# Nanobody design against an Actinomycetes nucleotidyltransferase

Target, a nucleotidyltransferase from Actinomycetes: MFQELLSLELPTADFVIAGSGPMLAHGIKPEIGDLDIVARGAAWKKAISLGEPVPAPLGYVEHVLFFSGNVEVLNGWFAYSVDELIEEADVFSGLNFSPLKRVLEWKTQLARKKDRADIEAIHRYLRTRT

Starting nanobody, numbered sequentially like the target: QVQLQESGGGLVQPGGSLRLSCAASGSISDFPLLGWYRQPPGKQREWVATIMRRGKTNYADSVKGRFAISRDNAKNTVYLQMNDLKPEDTAVYYCNAADDSGQSWGQGTQVTVSS

The predicted pose of the binder on its target:
């Protein structure tokens, strides 16, 4: 997934890895189903030059799917500001990742059944870091 | 899927207020994302406001500070309070409920802001 993302050559200053990607980067999850990329500006323009933007299930956003859905690039993220998510990002290996506290926040806001285990895992991880 | 029905549209003068309601046929608490969209005359549908299941909101820049989205889970209703209305707010307003599998749309309610 990360190699597939890198092959797109998206401007790294203009995207952030969201969804469960930060959990994978911290070693909290051993694997994830896809890599969710929230993009703006030049990164979004590059993504739509490489693939077809269509309406996403998320409502007001568009997305482009790459590599059979392994990498998803979106131009928005629920009720969050894309600029804010990028500005507050943690940097790992030259890539922007949403902080775990943000991952925890939107999983709690969504309150989906599938997010319960992830919420518990993030809480457990953060406790062991003190 | 859920059936959605908007109401509360109408004709209003610039600077006026309206409150839109969106009644759902099922529980709105089942949807992680609820929202309002609008289609101005001769333009594509555009996003207005979003509310997440636990109440986090966001707005299009053109309506920030003037519009407020809210939800009442007990009544299965989503609201849009629109204040300081402007002629450019004239549109058909649509309610939306979204989850991982897709979106449900209402039929729309007309809002006309005219002096």
């Amino acid at each position: 997934m990360f190699q597939e993302l890198l092959s797109l050559e998206l401007p790294t200053a203009d995207f952030v890895i969201a969804g469960s990607g930060p959990m994978l980067a911290h070693g909290i999850k051993p694997e994830i189903g896809d890599l969710d990329i929230v993009a703006r500006g030049a990164a979004w323009k590059k993504a739509i030059s490489l693939g077809e933007p269509v309406p996403a299930p998320l409502g007001y956003v568009e997305h482009v799917l790459f590599f059979s859905g392994n990498v998803e690039v979106l131009n928005g993220w629920f009720a969050y500001s894309v600029d804010e998510l990028i500005e507050e990002a943690d940097v790992f290996s030259g890539l922007n990742f949403s902080p775990l506290k943000r991952v925890l926040e939107w999983k709690t806001q969504l309150a989906r059944k599938k997010d319960r285990a992830d919420i518990e895992a993030i809480h457990r991880y953060l406790r062991t870091r003190t | 899927q859920v059936q959605l029905q908007e109401s509360g549209g109408g004709l209003v003068q610039p600077g006026g207020s309206l409150r839109l309601s969106c009644a759902a046929s099922g529980s709105i608490s089942d949807f992680p994302l609820l929202g309002w969209y609008r289609q101005p005359p001769g333009k594509q549908r555009e996003w207005v406001a979003t509310i997440m299941r636990r109440g986090k909101t966001n707005y299009a820049d053109s309506v920030k500070g003037r519009f407020a989205i809210s939800r009442d889970n007990a009544k299965n209703t989503v609201y849009l309070q629109m204040n300081d209305l402007k002629p450019e707010d004239t549109a058909v307003y649509y309610c939306n409920a979204a989850d991982d599998s897709g979106q449900s749309w209402g039929q729309g309610t007309q809002v006309t802001v005219s002096s």

All structures and binding outcomes here came from computation, not measurement.

## 1. Positions 33 and 57

Relative to the starting design, the first reference, L to Y at position 33 and T to S at position 57 weakened the predicted association. In CDR1, Y33 kept leucine's packing against target L58 and F78 and also reached L110. CDR2 position 57 grazed target A79 either way. Binder Q103 gained contact with target P57 but lost its hydrogen bond to the A56 backbone, possibly because the larger ring shifted the fit.

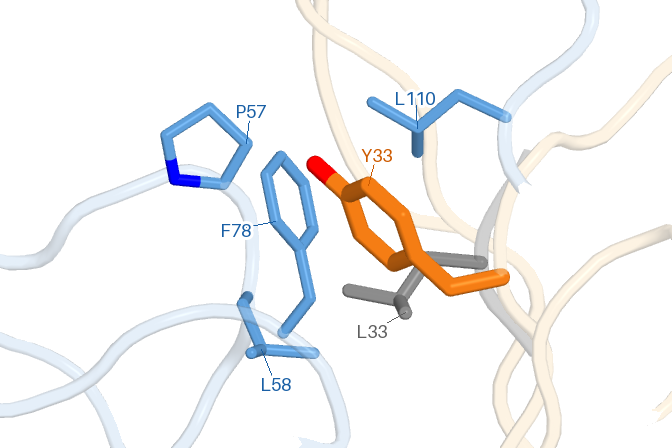
L to Y at position 33 (old side chain gray, new orange), with target P57, L58, F78 and L110 in blue. These views use one predicted model apiece and draw its polar contacts as dashes; some don't hold up in repeat predictions, and the text doesn't count them.

## 2. Position 52

M to V at position 52 greatly weakened predicted binding. This CDR2 methionine had lain against target F78, A79, Y80, Q109 and L110, whereas valine reached only Q109 and L110. The short, branched side chain probably could not span this largely hydrophobic patch, and small gains elsewhere did not compensate.

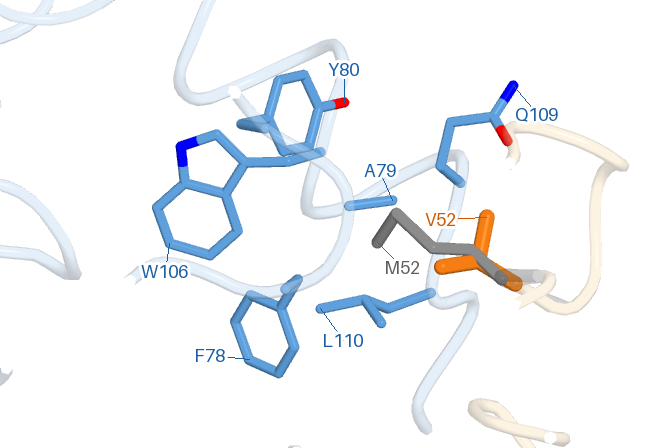
M to V at position 52, with target F78, A79, Y80, Q109 and L110.

## 3. Position 52

With M to Y at position 52, predicted recognition of the target was far poorer than in the reference. The candidate could not be placed reliably, so its contacts were unknown. A rigid, hydroxyl-bearing ring may not fit where flexible methionine did.

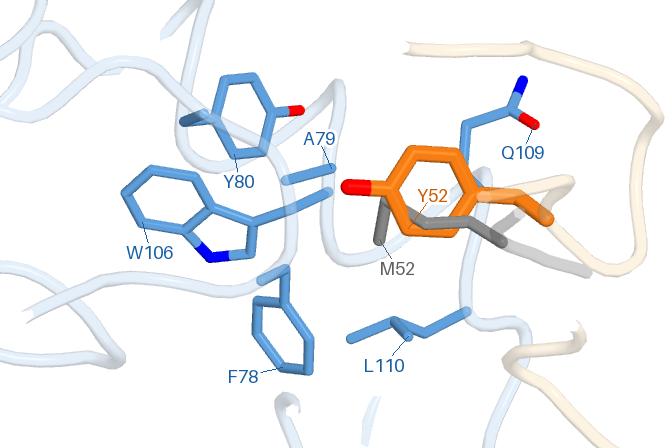
M to Y at position 52, with target F78, Y80, W106 and L110.

## 4. Positions 55 and 102

The verdict on G to F at position 55 and G to I at position 102 was reduced predicted binding. In CDR2, the backbone hydrogen bond from G55 to target Q109 gave way to a glancing contact. In CDR3, position 102 lost its light touch on target P57. Glycine permits backbone shapes that other residues resist, which may have mattered in either loop.

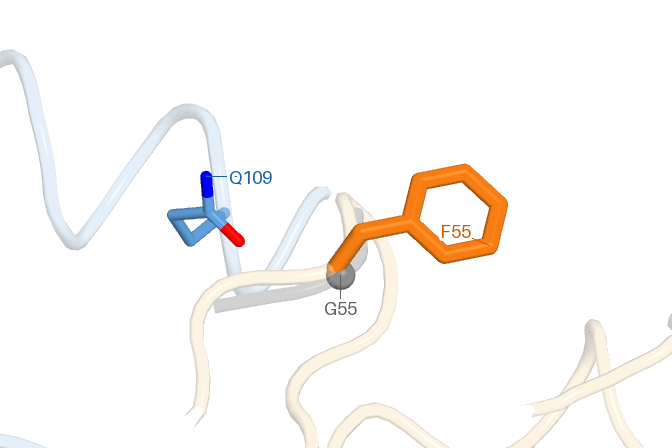
G to F at position 55, with target Q109.

## 5. Positions 53, 54 and 55

A candidate with R to E at position 53, R to S at position 54 and G to L at position 55 was predicted to bind much more weakly than the reference. The original CDR2 residues had hydrogen-bonded to target Q109 and L110, with R53 also resting on A111. No dependable pose emerged, leaving the effects of altered charge and lost glycine unresolved.

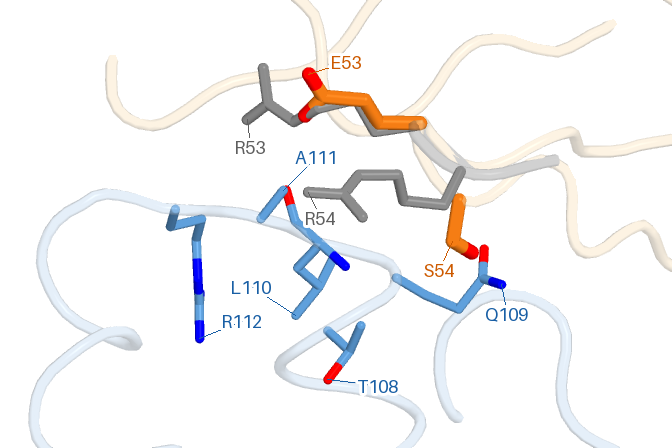
R to E at position 53 and R to S at position 54, laid onto the earlier pose, with target Q109, L110 and A111.

## 6. Positions 33, 54 and 57

Relative to the reference, L to D at position 33, R to W at position 54 and T to N at position 57 sharply weakened the predicted association. The binding geometry became uncertain. Placing a charge where leucine had met hydrophobic target L58 and F78 was one plausible cost, and a bulky ring beside target Q109 was another.

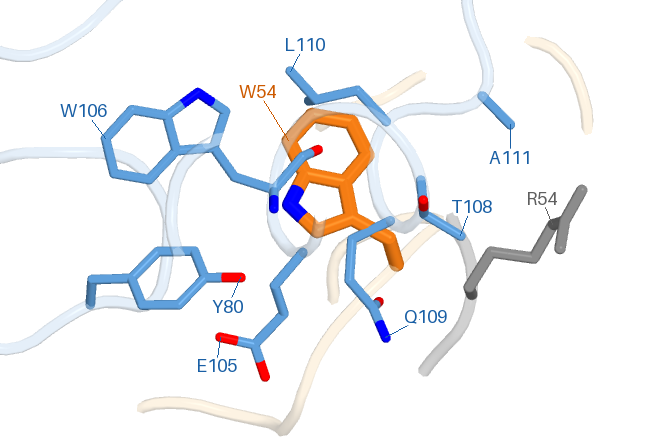
R to W at position 54, laid onto the earlier pose, with target T108, Q109 and A111.

## 7. Positions 53 and 56

R to W at position 53 and K to L at position 56 severely weakened predicted binding, leaving no trustworthy pose. Binder K56 had sat near the like charge of target R102, but had also packed against A79, Y80 and Q109. Any relief from repulsion was apparently outweighed by poorer packing there or by tryptophan's bulk near target L110 and A111.

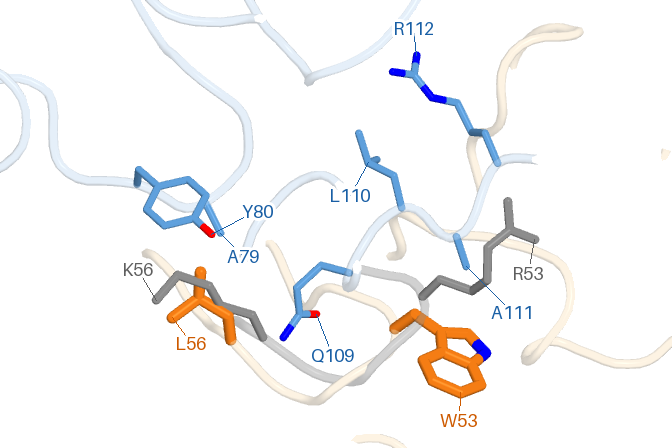
K to L at position 56 and R to W at position 53, with target A79, Y80, Q109, L110 and A111.

## 8. Positions 52, 54 and 57

With M to F at position 52, R to K at position 54 and T to D at position 57, predicted recognition fell far below the reference. F52 retained only target F78 and Q109. K54 preserved the backbone bond to target Q109, while D57 had no lasting contact. Binder K56 lost target A79 and Y80, and framework W47 moved from target Y60 to A79, suggesting a displaced interface.

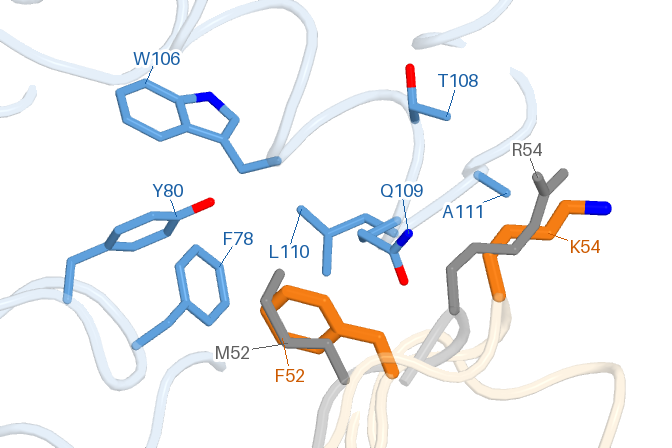
M to F at position 52 and R to K at position 54, with target F78, Y80, Q109 and A111.

## 9. Positions 53 and 54

The verdict on R to Q at position 53 and R to Q at position 54 was lower predicted affinity. Q54 kept arginine's contacts with target Q109. Q53 packed against target L110 and A111, trading a hydrogen bond to the L110 backbone for one to the Q109 backbone. These modest changes did not clearly explain the decline.

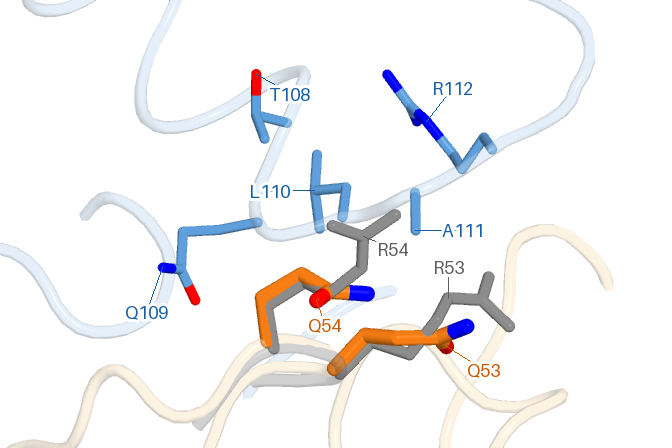
R to Q at positions 53 and 54, with target Q109, L110 and A111.

## 10. Positions 53 and 56

A candidate with R to H at position 53 and K to S at position 56 was predicted to bind far more weakly than the reference. It had no reliable placement. Serine lacks the long chain that lysine had laid against target A79, Y80 and Q109, though the histidine could also have been responsible.

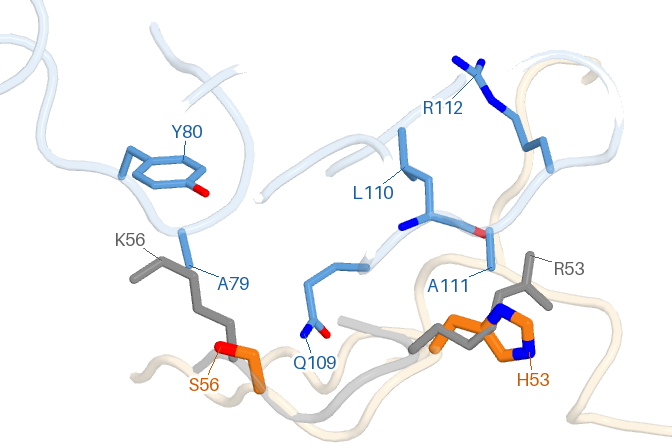
R to H at position 53 and K to S at position 56, with target A79, Y80, Q109 and L110.

## 11. Positions 100 and 103

Relative to the reference, D to E at position 100 and Q to L at position 103 weakened the predicted association. Despite keeping the charge, the longer E100 lost aspartate's salt bridges to target R112 and K114. Nonpolar L103 could not reproduce glutamine's hydrogen bonds to the target backbone at A56 and G59. Either CDR3 loss could explain the result.

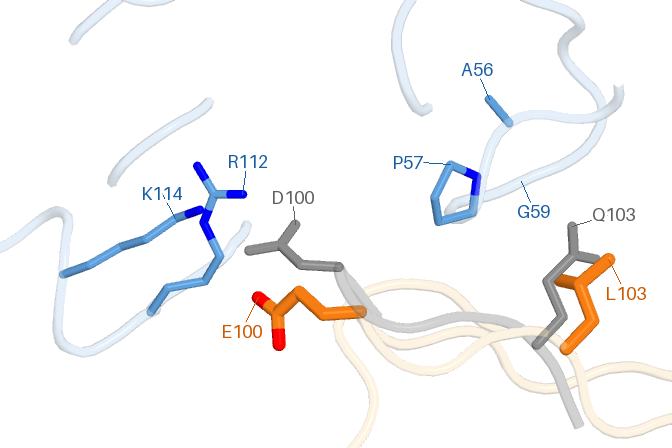
D to E at position 100 and Q to L at position 103, with target A56, G59, R112 and K114.

## 12. Position 57

T to S at position 57 improved predicted binding, and this candidate became the reference. Serine, like threonine, only brushed target A79, but binder R53 gained a backbone-to-backbone hydrogen bond with target Q109. Removing the methyl group may have let CDR2 settle differently. In hindsight, Y33 was the likely liability in candidate 1.

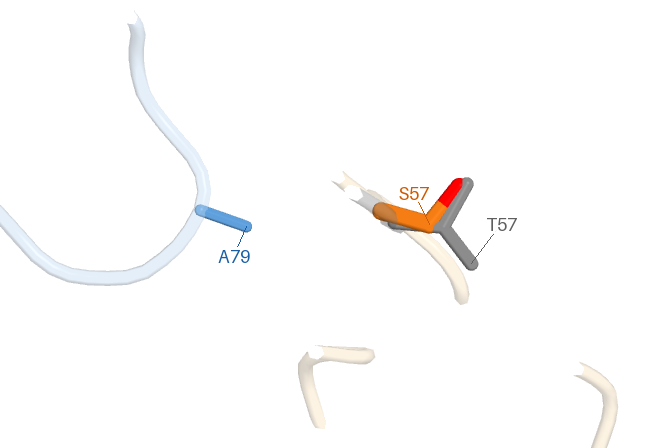
T to S at position 57, with target A79.

## 13. Positions 50 and 99

With T to I at position 50 and D to G at position 99, predicted recognition was poorer than in the reference. In CDR2, I50 packed more fully against target Y60 and A79. However, position 99 lost its light contact with target P57 and L58, and neighbouring D100 lost its salt bridges. Glycine may have loosened CDR3.

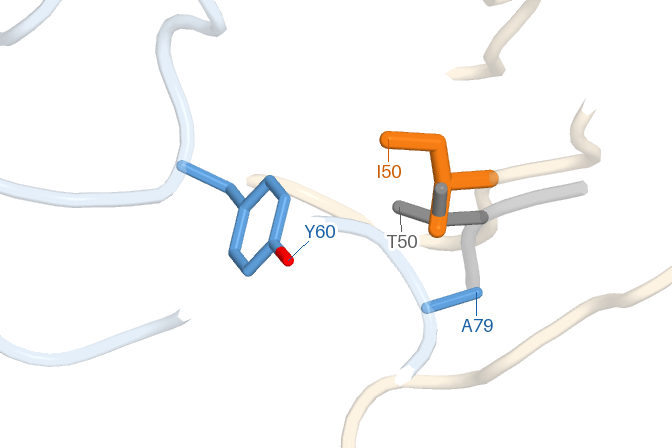
T to I at position 50, with target Y60 and A79.

## 14. Positions 53, 58 and 101

The verdict on R to N at position 53, N to K at position 58 and S to Y at position 101 was improved predicted binding, and all were carried forward. In CDR2, K58 kept asparagine's contact with target A79 and added hydrogen bonds to Y60 and the Y80 backbone, probably through its longer reach.

N53 retained the backbone bond to target Q109 and packing on L110 and A111, but not the bond to L110. Position 101 still made no stable contact, and framework Y37 lost a bond to the target Y60 backbone. No single mutation could be credited.

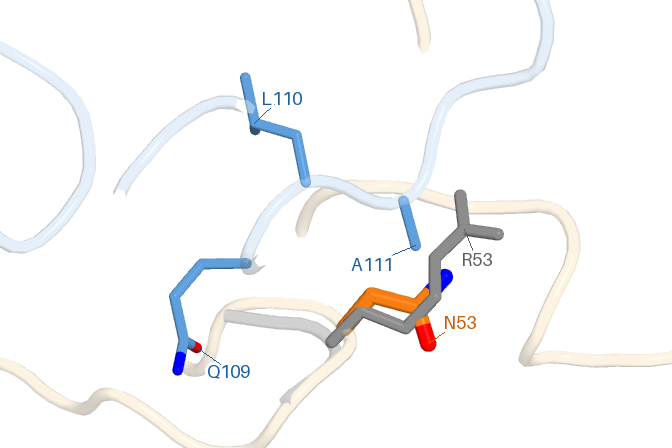
R to N at position 53, with target Q109, L110 and A111.

## 15. Positions 33 and 52

A candidate with L to Q at position 33 and M to Y at position 52 was predicted to bind much more weakly than the reference. Its pose was unresolved, as with Y52 alone. Polar glutamine beside target L58 and F78 may have added to the cost.

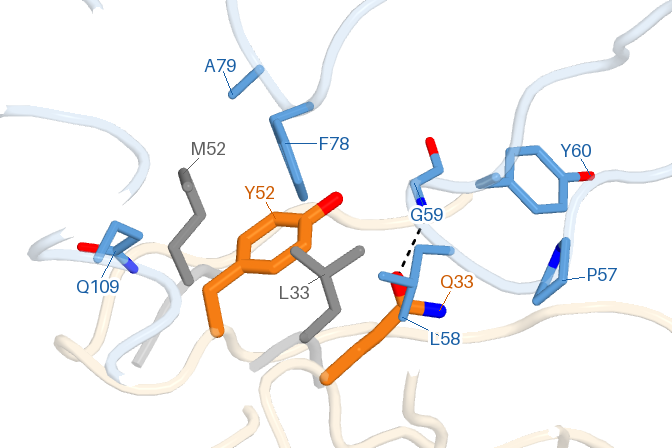
M to Y at position 52 and L to Q at position 33, with target L58, F78, A79 and Q109.

## 16. Positions 28 and 34

Relative to the reference, I to L at position 28 and L to A at position 34 strengthened the predicted association, and both were kept. Neither CDR1 position steadily touched the target before or after, so the effect was probably indirect. Binder M52 gained target W106 and N53 bonded to the L110 backbone, while binder Q103 lost a bond to the target P57 backbone.

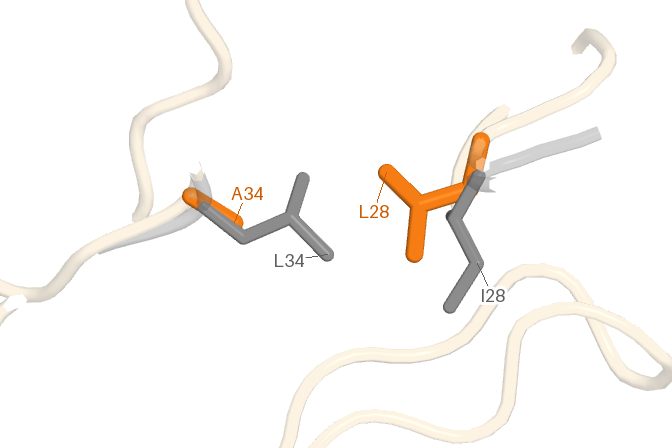
I to L at position 28 and L to A at position 34, with no target residue close enough to draw.

## 17. Positions 52 and 102

M to Q at position 52 and G to A at position 102 greatly weakened predicted binding. Q52 hydrogen-bonded to the target A79 backbone but lost F78, Y80, W106 and Q109, suggesting that similar length could not replace hydrophobic character. Binder A102 grazed target P57 as glycine had.

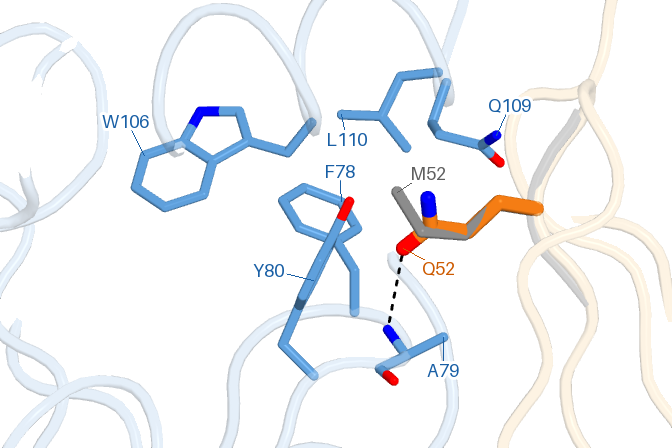
M to Q at position 52, with target F78, A79, Y80, W106 and Q109.

## What the predictions favored

Candidate 16 was best overall, with a confidently modelled interface and far better predicted binding than the start. It carried L28, A34, N53, S57, K58 and Y101.

Final sequence: QVQLQESGGGLVQPGGSLRLSCAASGSLSDFPLAGWYRQPPGKQREWVATIMNRGKSKYADSVKGRFAISRDNAKNTVYLQMNDLKPEDTAVYYCNAADDYGQSWGQGTQVTVSS

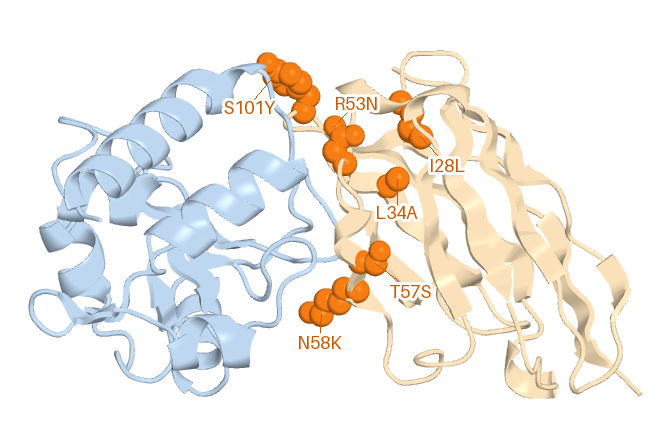
The final complex, with the target pale blue, the binder pale orange and side chains that differ from the start as orange spheres.

The predictions favored a long, flexible, hydrophobic side chain at binder position 52, where every candidate replacing methionine fared far worse. Around it, L33 covered target L58 and F78, and framework Y37 and W47 covered Y60.

Binder positions 53 to 56 held target Q109 through backbone hydrogen bonds. The preferred arrangement had N53, R54, G55 and K56, followed by a small S57 and a long hydrogen-bond donor, K58. In CDR3, the short acid D100 paired with target R112 and K114, and the Q103 amide met the target backbone.

The predictions argued against short, aromatic or polar replacements at binder position 52. With less certainty, since these mutations came in combinations, they also disfavored polar or aromatic residues at 33, rings at 53 to 55, replacing K56, and CDR3 changes that broke the salt bridges.